# Designing a minibinder against the strand edges of a galectin

The edge of a β-sheet poses a mixed chemical problem. Its exposed backbone needs hydrogen-bond partners in register, while its side chains place hydrophobic and charged groups close together. Here the target is a galectin, possibly a single domain of it, and a 76-residue minibinder meets the strands near the two ends of its sequence.

Target sequence: VSFEISNMEMKLGETLKLKGQIQDNRFAINLGRGPDELSLHFNPRFNESVIVCNSKEAGCWGQEHRDDHMCFSQGADVKFTVTFQSEEFKVTLPDGYQLTFPNRLDHSHLSYLSVRGLHISAFKLK

Starting binder: GSKLFPLLIPLGKNEPGEVLIKVNKPITIRYRDHTFTVIKPEDEDEPLVKDDKGDAIVSFDPEKGLLTIKVKDDSN

Every structure here is predicted, and every binding outcome is computed from those models rather than measured.

At the start, binder strand 1 pairs with the backbone of target S121 and F123 through L8, with binder L7, I9 and P10 packing alongside. On binder strand 3, T28 and R30 pair with the backbone of target S6 and E4, while binder I27, I29 and Y31 cover target I5 and F3. Below, target residues are always marked as such, and all others belong to the binder.

## Strands 1 to 3 against target I5, F123 and E4

For the mutant with L8F and I27Y, the predicted strength of binding shrinks. L8 normally supplies backbone hydrogen bonds and I27 rests against target I5, but the mutant cannot be placed reliably on the target. The two rings may disturb the strand pairing, though neither can be blamed separately.

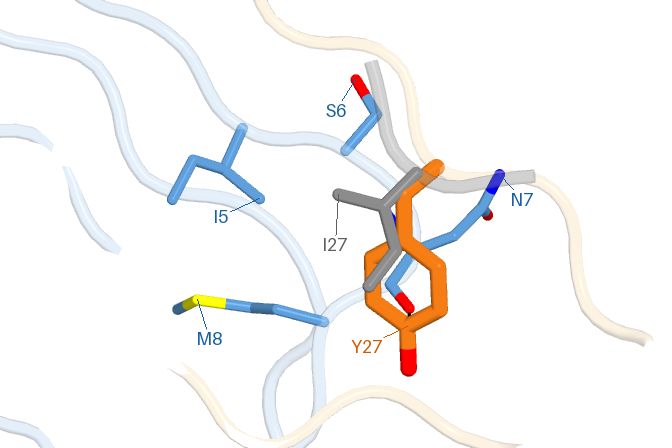
I27Y beside target I5, S6, N7 and M8, with the old side chain gray, the new one orange and target residues blue. The close-ups each come from a single predicted structure, whose polar contacts are dashed; a bond that most other predictions lack is treated as absent in the text.

Checked in silico, I9L with V19F looks like a wash. L9 lies against target F123 just as isoleucine does. V19 has no steady partner, whereas F19 reaches target M8, E9, E14 and L125. Meanwhile I27 loses its contact with target I5, which may offset the added packing. The starting design remains the running best.

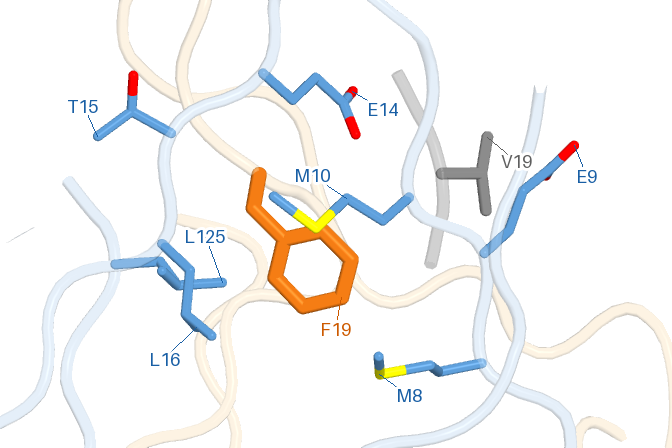
V19F near target M8, E9, E14 and L125, with the old binder laid onto the new pose.

Carrying V19K and R30L, the binder forms a predicted interaction with the target that matches that of the running best. L30 gives up the salt bridge to target E4 but keeps the backbone hydrogen bond and packing. K19 gains a salt bridge to target E14 while approaching the like charge of target K11. These effects may cancel, or each may be small. Neither change is kept.

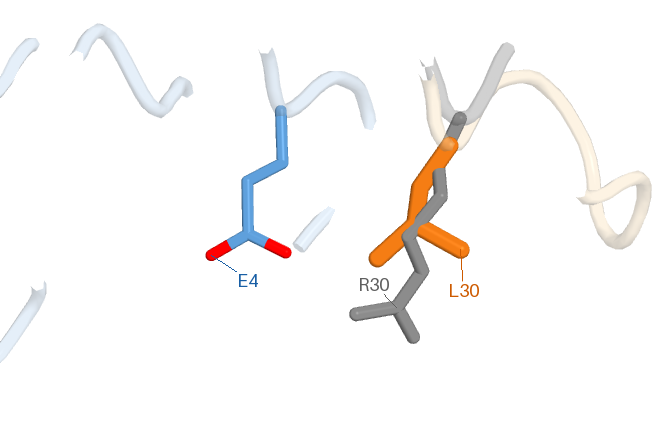
R30L beside target E4.

## The hydrophobic surface around target F3 and I5

The mutant with I29K and R30Y behaves in the model as a compromised binder. In the running best, I29 covers target F3 and I5, and R30 pairs with the charge of target E4. The mutant has no dependable docking arrangement. Since position 30 has already tolerated leucine, a charged lysine on a hydrophobic surface is the likelier problem.

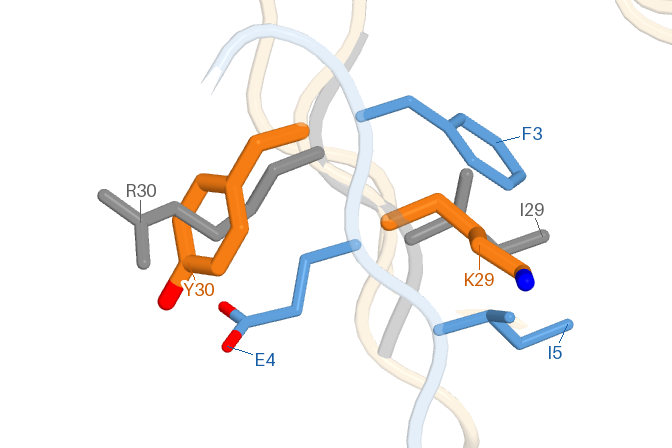
I29K and R30Y near target F3, E4 and I5, with the mutant laid onto the earlier design's pose.

I'd call I29Y with R30Y a predicted loser for binding the target. Tyrosine brings no charge to the space beside target F3 and I5, yet the complex is again uncertain. Its bulk or hydroxyl may fit poorly where isoleucine sits, although R30Y is common to both mutants and could contribute.

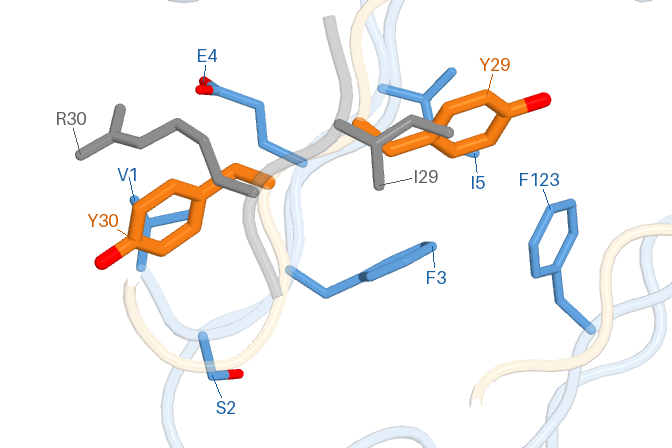
I29Y and R30Y near target F3, E4, I5 and F123.

The changes are L7F and I27A, and the modelled hold on the target is looser. L7 fits against target F3, I120 and S121, where a rigid ring might crowd, and alanine removes most of the side chain touching target I5. With no trustworthy pose for the mutant, the two effects cannot be separated.

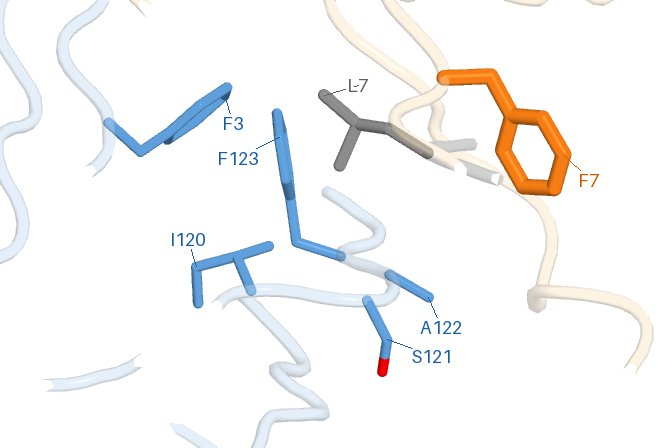
L7F among target F3, I120, S121, A122 and F123.

With I27S and E44D, the expected strength of binding falls. Serine replaces a hydrophobic contact to target I5, while E44 lies in a loop with no steady target partner. The model settles on no clear complex. A hydroxyl may be unwelcome beside target I5, or the shorter acid may affect the binder's own loop.

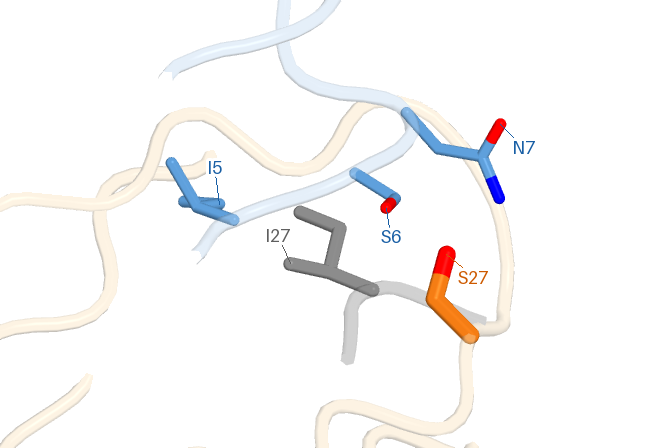
I27S near target I5, S6 and N7, with the mutant laid onto the earlier design's pose.

Checked in silico, L8V with Y31L looks like a downgrade. Y31 lies against target F3 and hydrogen-bonds to the backbone of target I120, a bond that a leucine side chain cannot make. L8 works through its backbone, which valine could in principle preserve. The mutant's placement is too uncertain to show which change matters.

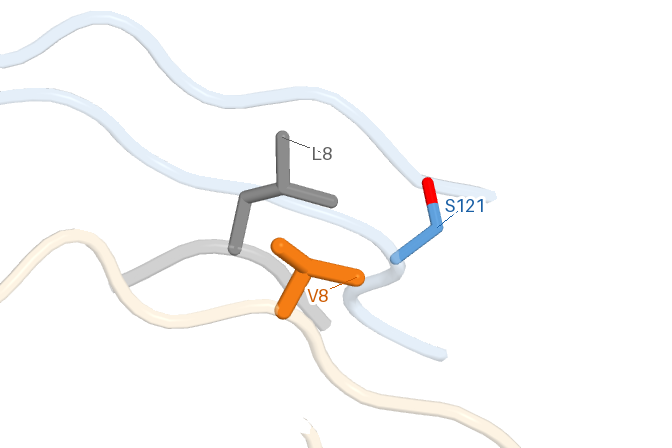
L8V beside target S121.

Carrying I27A and P41K, the binder forms a predicted interaction that is stronger than that of the running best, and both changes are carried forward. A27 gives up packing against target I5 and only grazes target S6 and N7. Position 41 has no steady contact before or after, so the contacts do not explain the gain. I27A also appears in the poorer L7F mutant, which suggests that L7F hurts, P41K helps, or both.

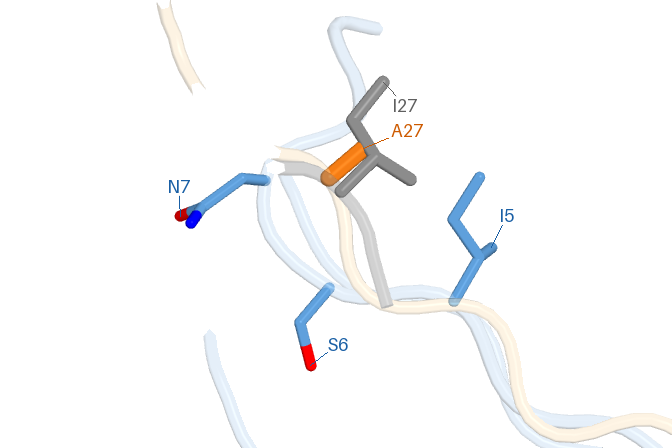
I27A beside target I5, S6 and N7.

The mutant with I29F and R30K behaves in the model as a severely compromised binder. Phenylalanine keeps the hydrophobic character facing target F3 and I5, and lysine keeps the positive charge facing target E4, yet no reliable complex emerges. Shape may therefore matter at position 29, where β-branched isoleucine is more compact than a ring.

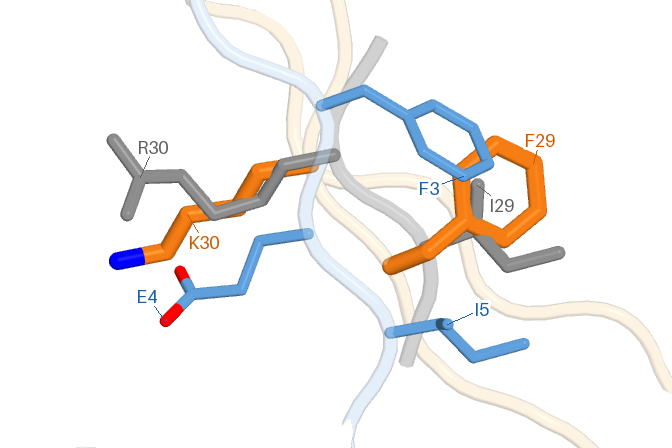
I29F and R30K beside target F3, E4 and I5.

I'd call V19F with I29H a heavy loser for predicted binding. In the running best, V19 only brushes target F123 and L125, while I29 still covers target F3 and I5. The mutant's binding mode is unresolved. V19F is tolerated in an earlier background, so suspicion falls on the polar histidine ring.

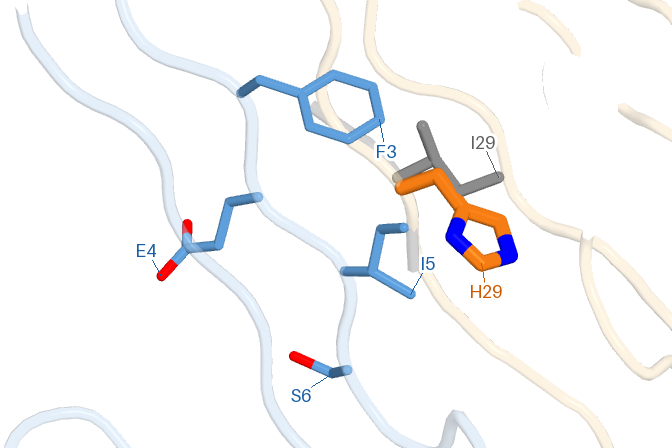
I29H near target F3, E4, I5 and S6.

## The target strand from H119 to F123

The changes are G17I and V19I, and the computed hold on the target is looser. Both positions go from glancing contact to real packing, I17 against target F3, A122 and F123, and I19 against target I5 and F123. The pose shifts, bringing L11 onto target F3 and N14 onto target S121, while Y31 leaves target F3. The added bulk may push the binder into a less favorable position despite the new contacts.

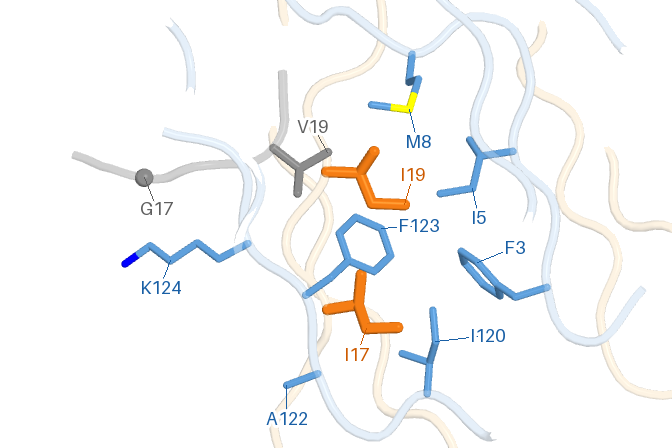
G17I and V19I near target F3, I5, A122 and F123.

For the mutant with P10K and G17F, the predicted strength of binding shrinks sharply. P10 only skims target F123 and K124, as G17 does target K126, and the mutant has no well-defined pose. Both bulky replacements of G17 accompany a loss, so glycine's small size or backbone freedom may matter. Lysine could also be repelled by target K124.

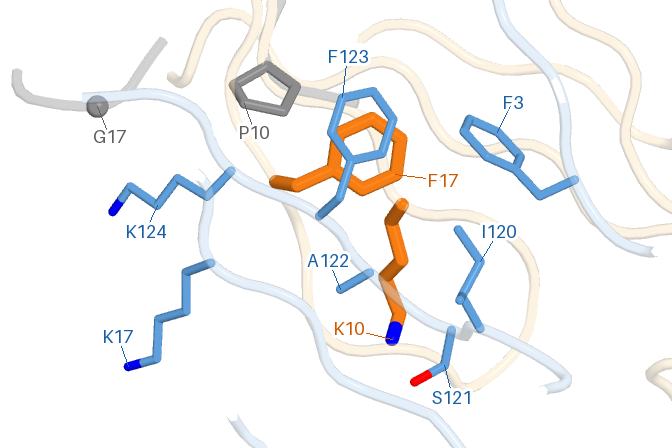
P10K and G17F near target F3, A122, F123 and K124, with the mutant laid onto the earlier design's pose.

Checked in silico, I29H with Y31V looks like a major downgrade. Both original side chains lie against target F3, and I29 also covers target I5. Replacing them together leaves no credible docked structure. This fits the other losses involving position 29 and says little about valine at 31 alone.

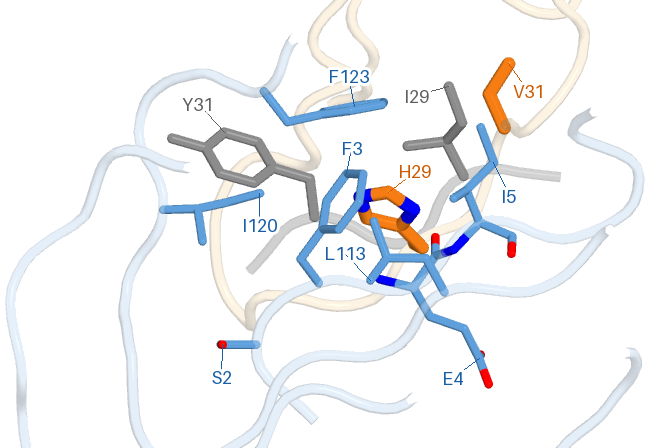
I29H and Y31V near target F3, I5, I120 and F123, with the mutant laid onto the earlier design's pose.

Carrying P6T and R32F, the binder forms a modelled interaction that is weaker than that of the running best. P6 has only marginal contact with target S121, whereas R32 lies against target H119. The mutant's contacts cannot be read with confidence. A rigid ring may substitute poorly for flexible, polar arginine, or losing proline may loosen strand 1.

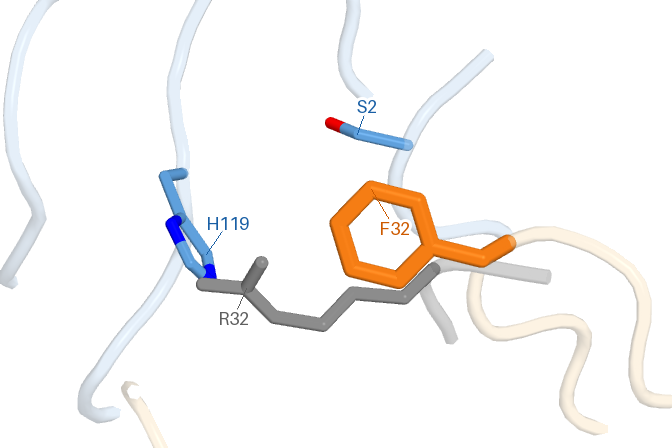
R32F near target S2 and H119.

The mutant with P10H and N14G behaves in the model as a greatly improved binder and becomes the running best. The changed residues do little directly: H10 loses proline's light touch on target F123 and K124, and G14 just reaches target S121, where asparagine has no steady contact. Elsewhere, L11 gains packing against target F3 and I120, the K25 backbone bonds to target N7, and I29 leaves target F3. Removing a proline and adding a glycine plausibly frees the intervening loop to seat L11, but the credit belongs to the pair.

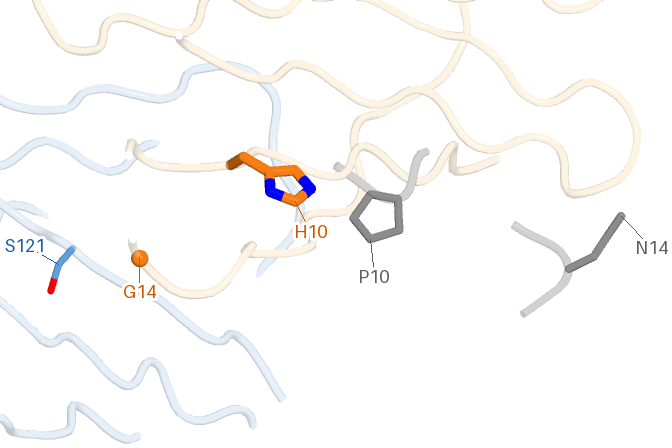
P10H and N14G with target S121, the old binder laid onto the new pose.

## Strand 3 and its flanking loops

I'd call Y31V with L48I a predicted winner for binding the target, and both changes join the running best. V31 keeps the contact with target F3, while position 48 has no steady target contact in either form. R32 now lies against target H119 and hydrogen-bonds to the backbone of target I120. V19 gains target I5, and L11 loses target F3.

A smaller, strand-favoring valine may let R32 settle in, although L48I could help within the binder's fold. The earlier losses with leucine or valine at 31 involve different partner changes and backgrounds, so the benefit may depend on context.

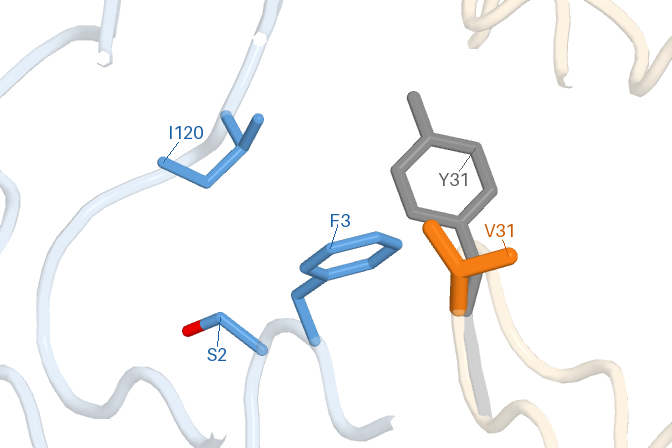
Y31V near target S2, F3 and I120.

The changes are K25E and R32K, and the predicted hold on the target is far looser. E25 loses lysine's packing and backbone hydrogen bond with target N7, leaving only a faint contact. K32 merely grazes target S2 and H119 and lacks the bond to target I120, and D74 loses its hydrogen bond to target H119. Positive charge alone seems insufficient at 32, where arginine offers a flat surface and more hydrogen-bond donors. Both ends of the strand lose contacts, however, so either change could drive the result.

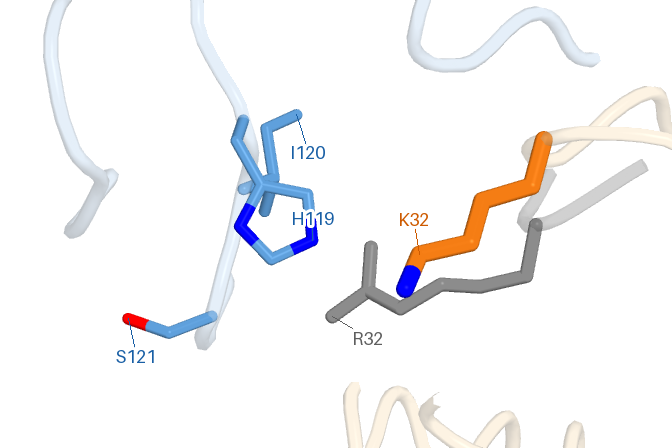
R32K near target H119, I120 and S121.

For the mutant with T28I and V31E, the computed strength of binding drops steeply. I28 keeps threonine's backbone hydrogen bonds with target S6, but E31 scarcely meets target S2 and F3. R32 trades its bond to target I120 for backbone pairing with target S2, L11 gains target F3 but leaves target S121, and D74 releases target H119. The likelier cause is a carboxylate replacing valine beside an aromatic ring, unsettling the neighboring contacts.

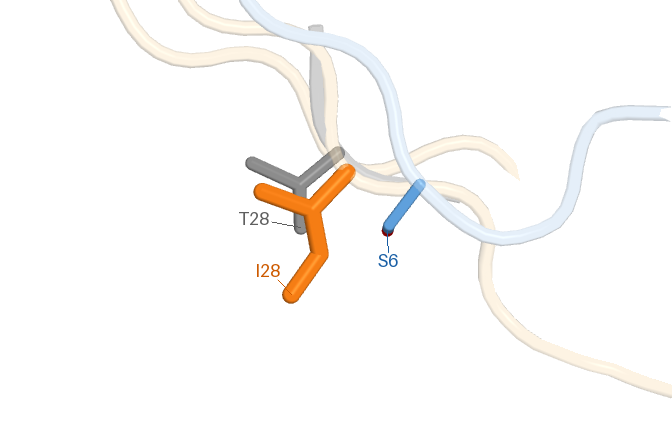
T28I beside target S6.

## The interface as a whole

The best design overall carries P10H, N14G, I27A, Y31V, P41K and L48I. It is predicted to bind far better than the start, and its interface is modelled with confidence.

Final binder: GSKLFPLLIHLGKGEPGEVLIKVNKPATIRVRDHTFTVIKKEDEDEPIVKDDKGDAIVSFDPEKGLLTIKVKDDSN

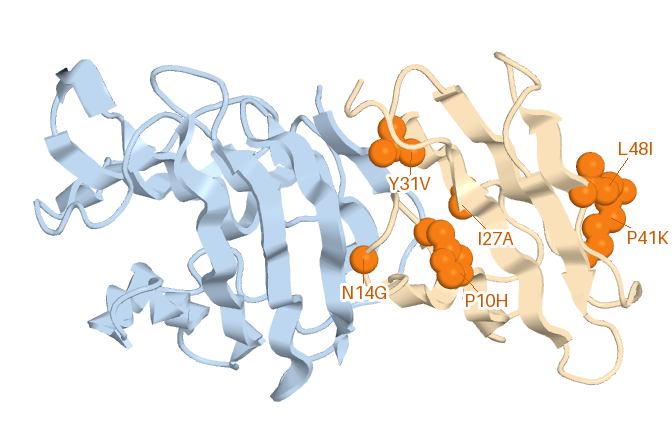
The whole final complex, with the target pale blue, the binder pale orange and side chains that differ from the start as orange spheres.

The predictions favor a binder that pairs its backbone along the target's N-terminal segment: R30 with target E4, T28 with target S6, K22 with target N7 and L20 with target E9. K25 adds a backbone hydrogen bond and packing at target N7, and L4 lies against target E9. R30 also forms a salt bridge to target E4, though leucine is tolerated there alongside V19K.

Beside this pairing, they favor aliphatic side chains over the target's hydrophobic residues. I29 covers target I5, V31 covers target F3, V19 meets target I5 and M8, and I9 and L11 share target F123, with L11 also reaching target I120 and S121. At target H119 they favor arginine at 32, which also bonds to the backbone of target I120, supported by D74.

The predictions argue against rings or charge at 29, an acid at 25 or 31, bulk at 17 and replacement of R32, with the caution that each inference comes from paired changes. Larger side chains that add contacts bring no predicted gain here. The largest step comes from histidine at 10 with glycine at 14, which hardly meet the target but appear to let a leucine already in the binder reach it.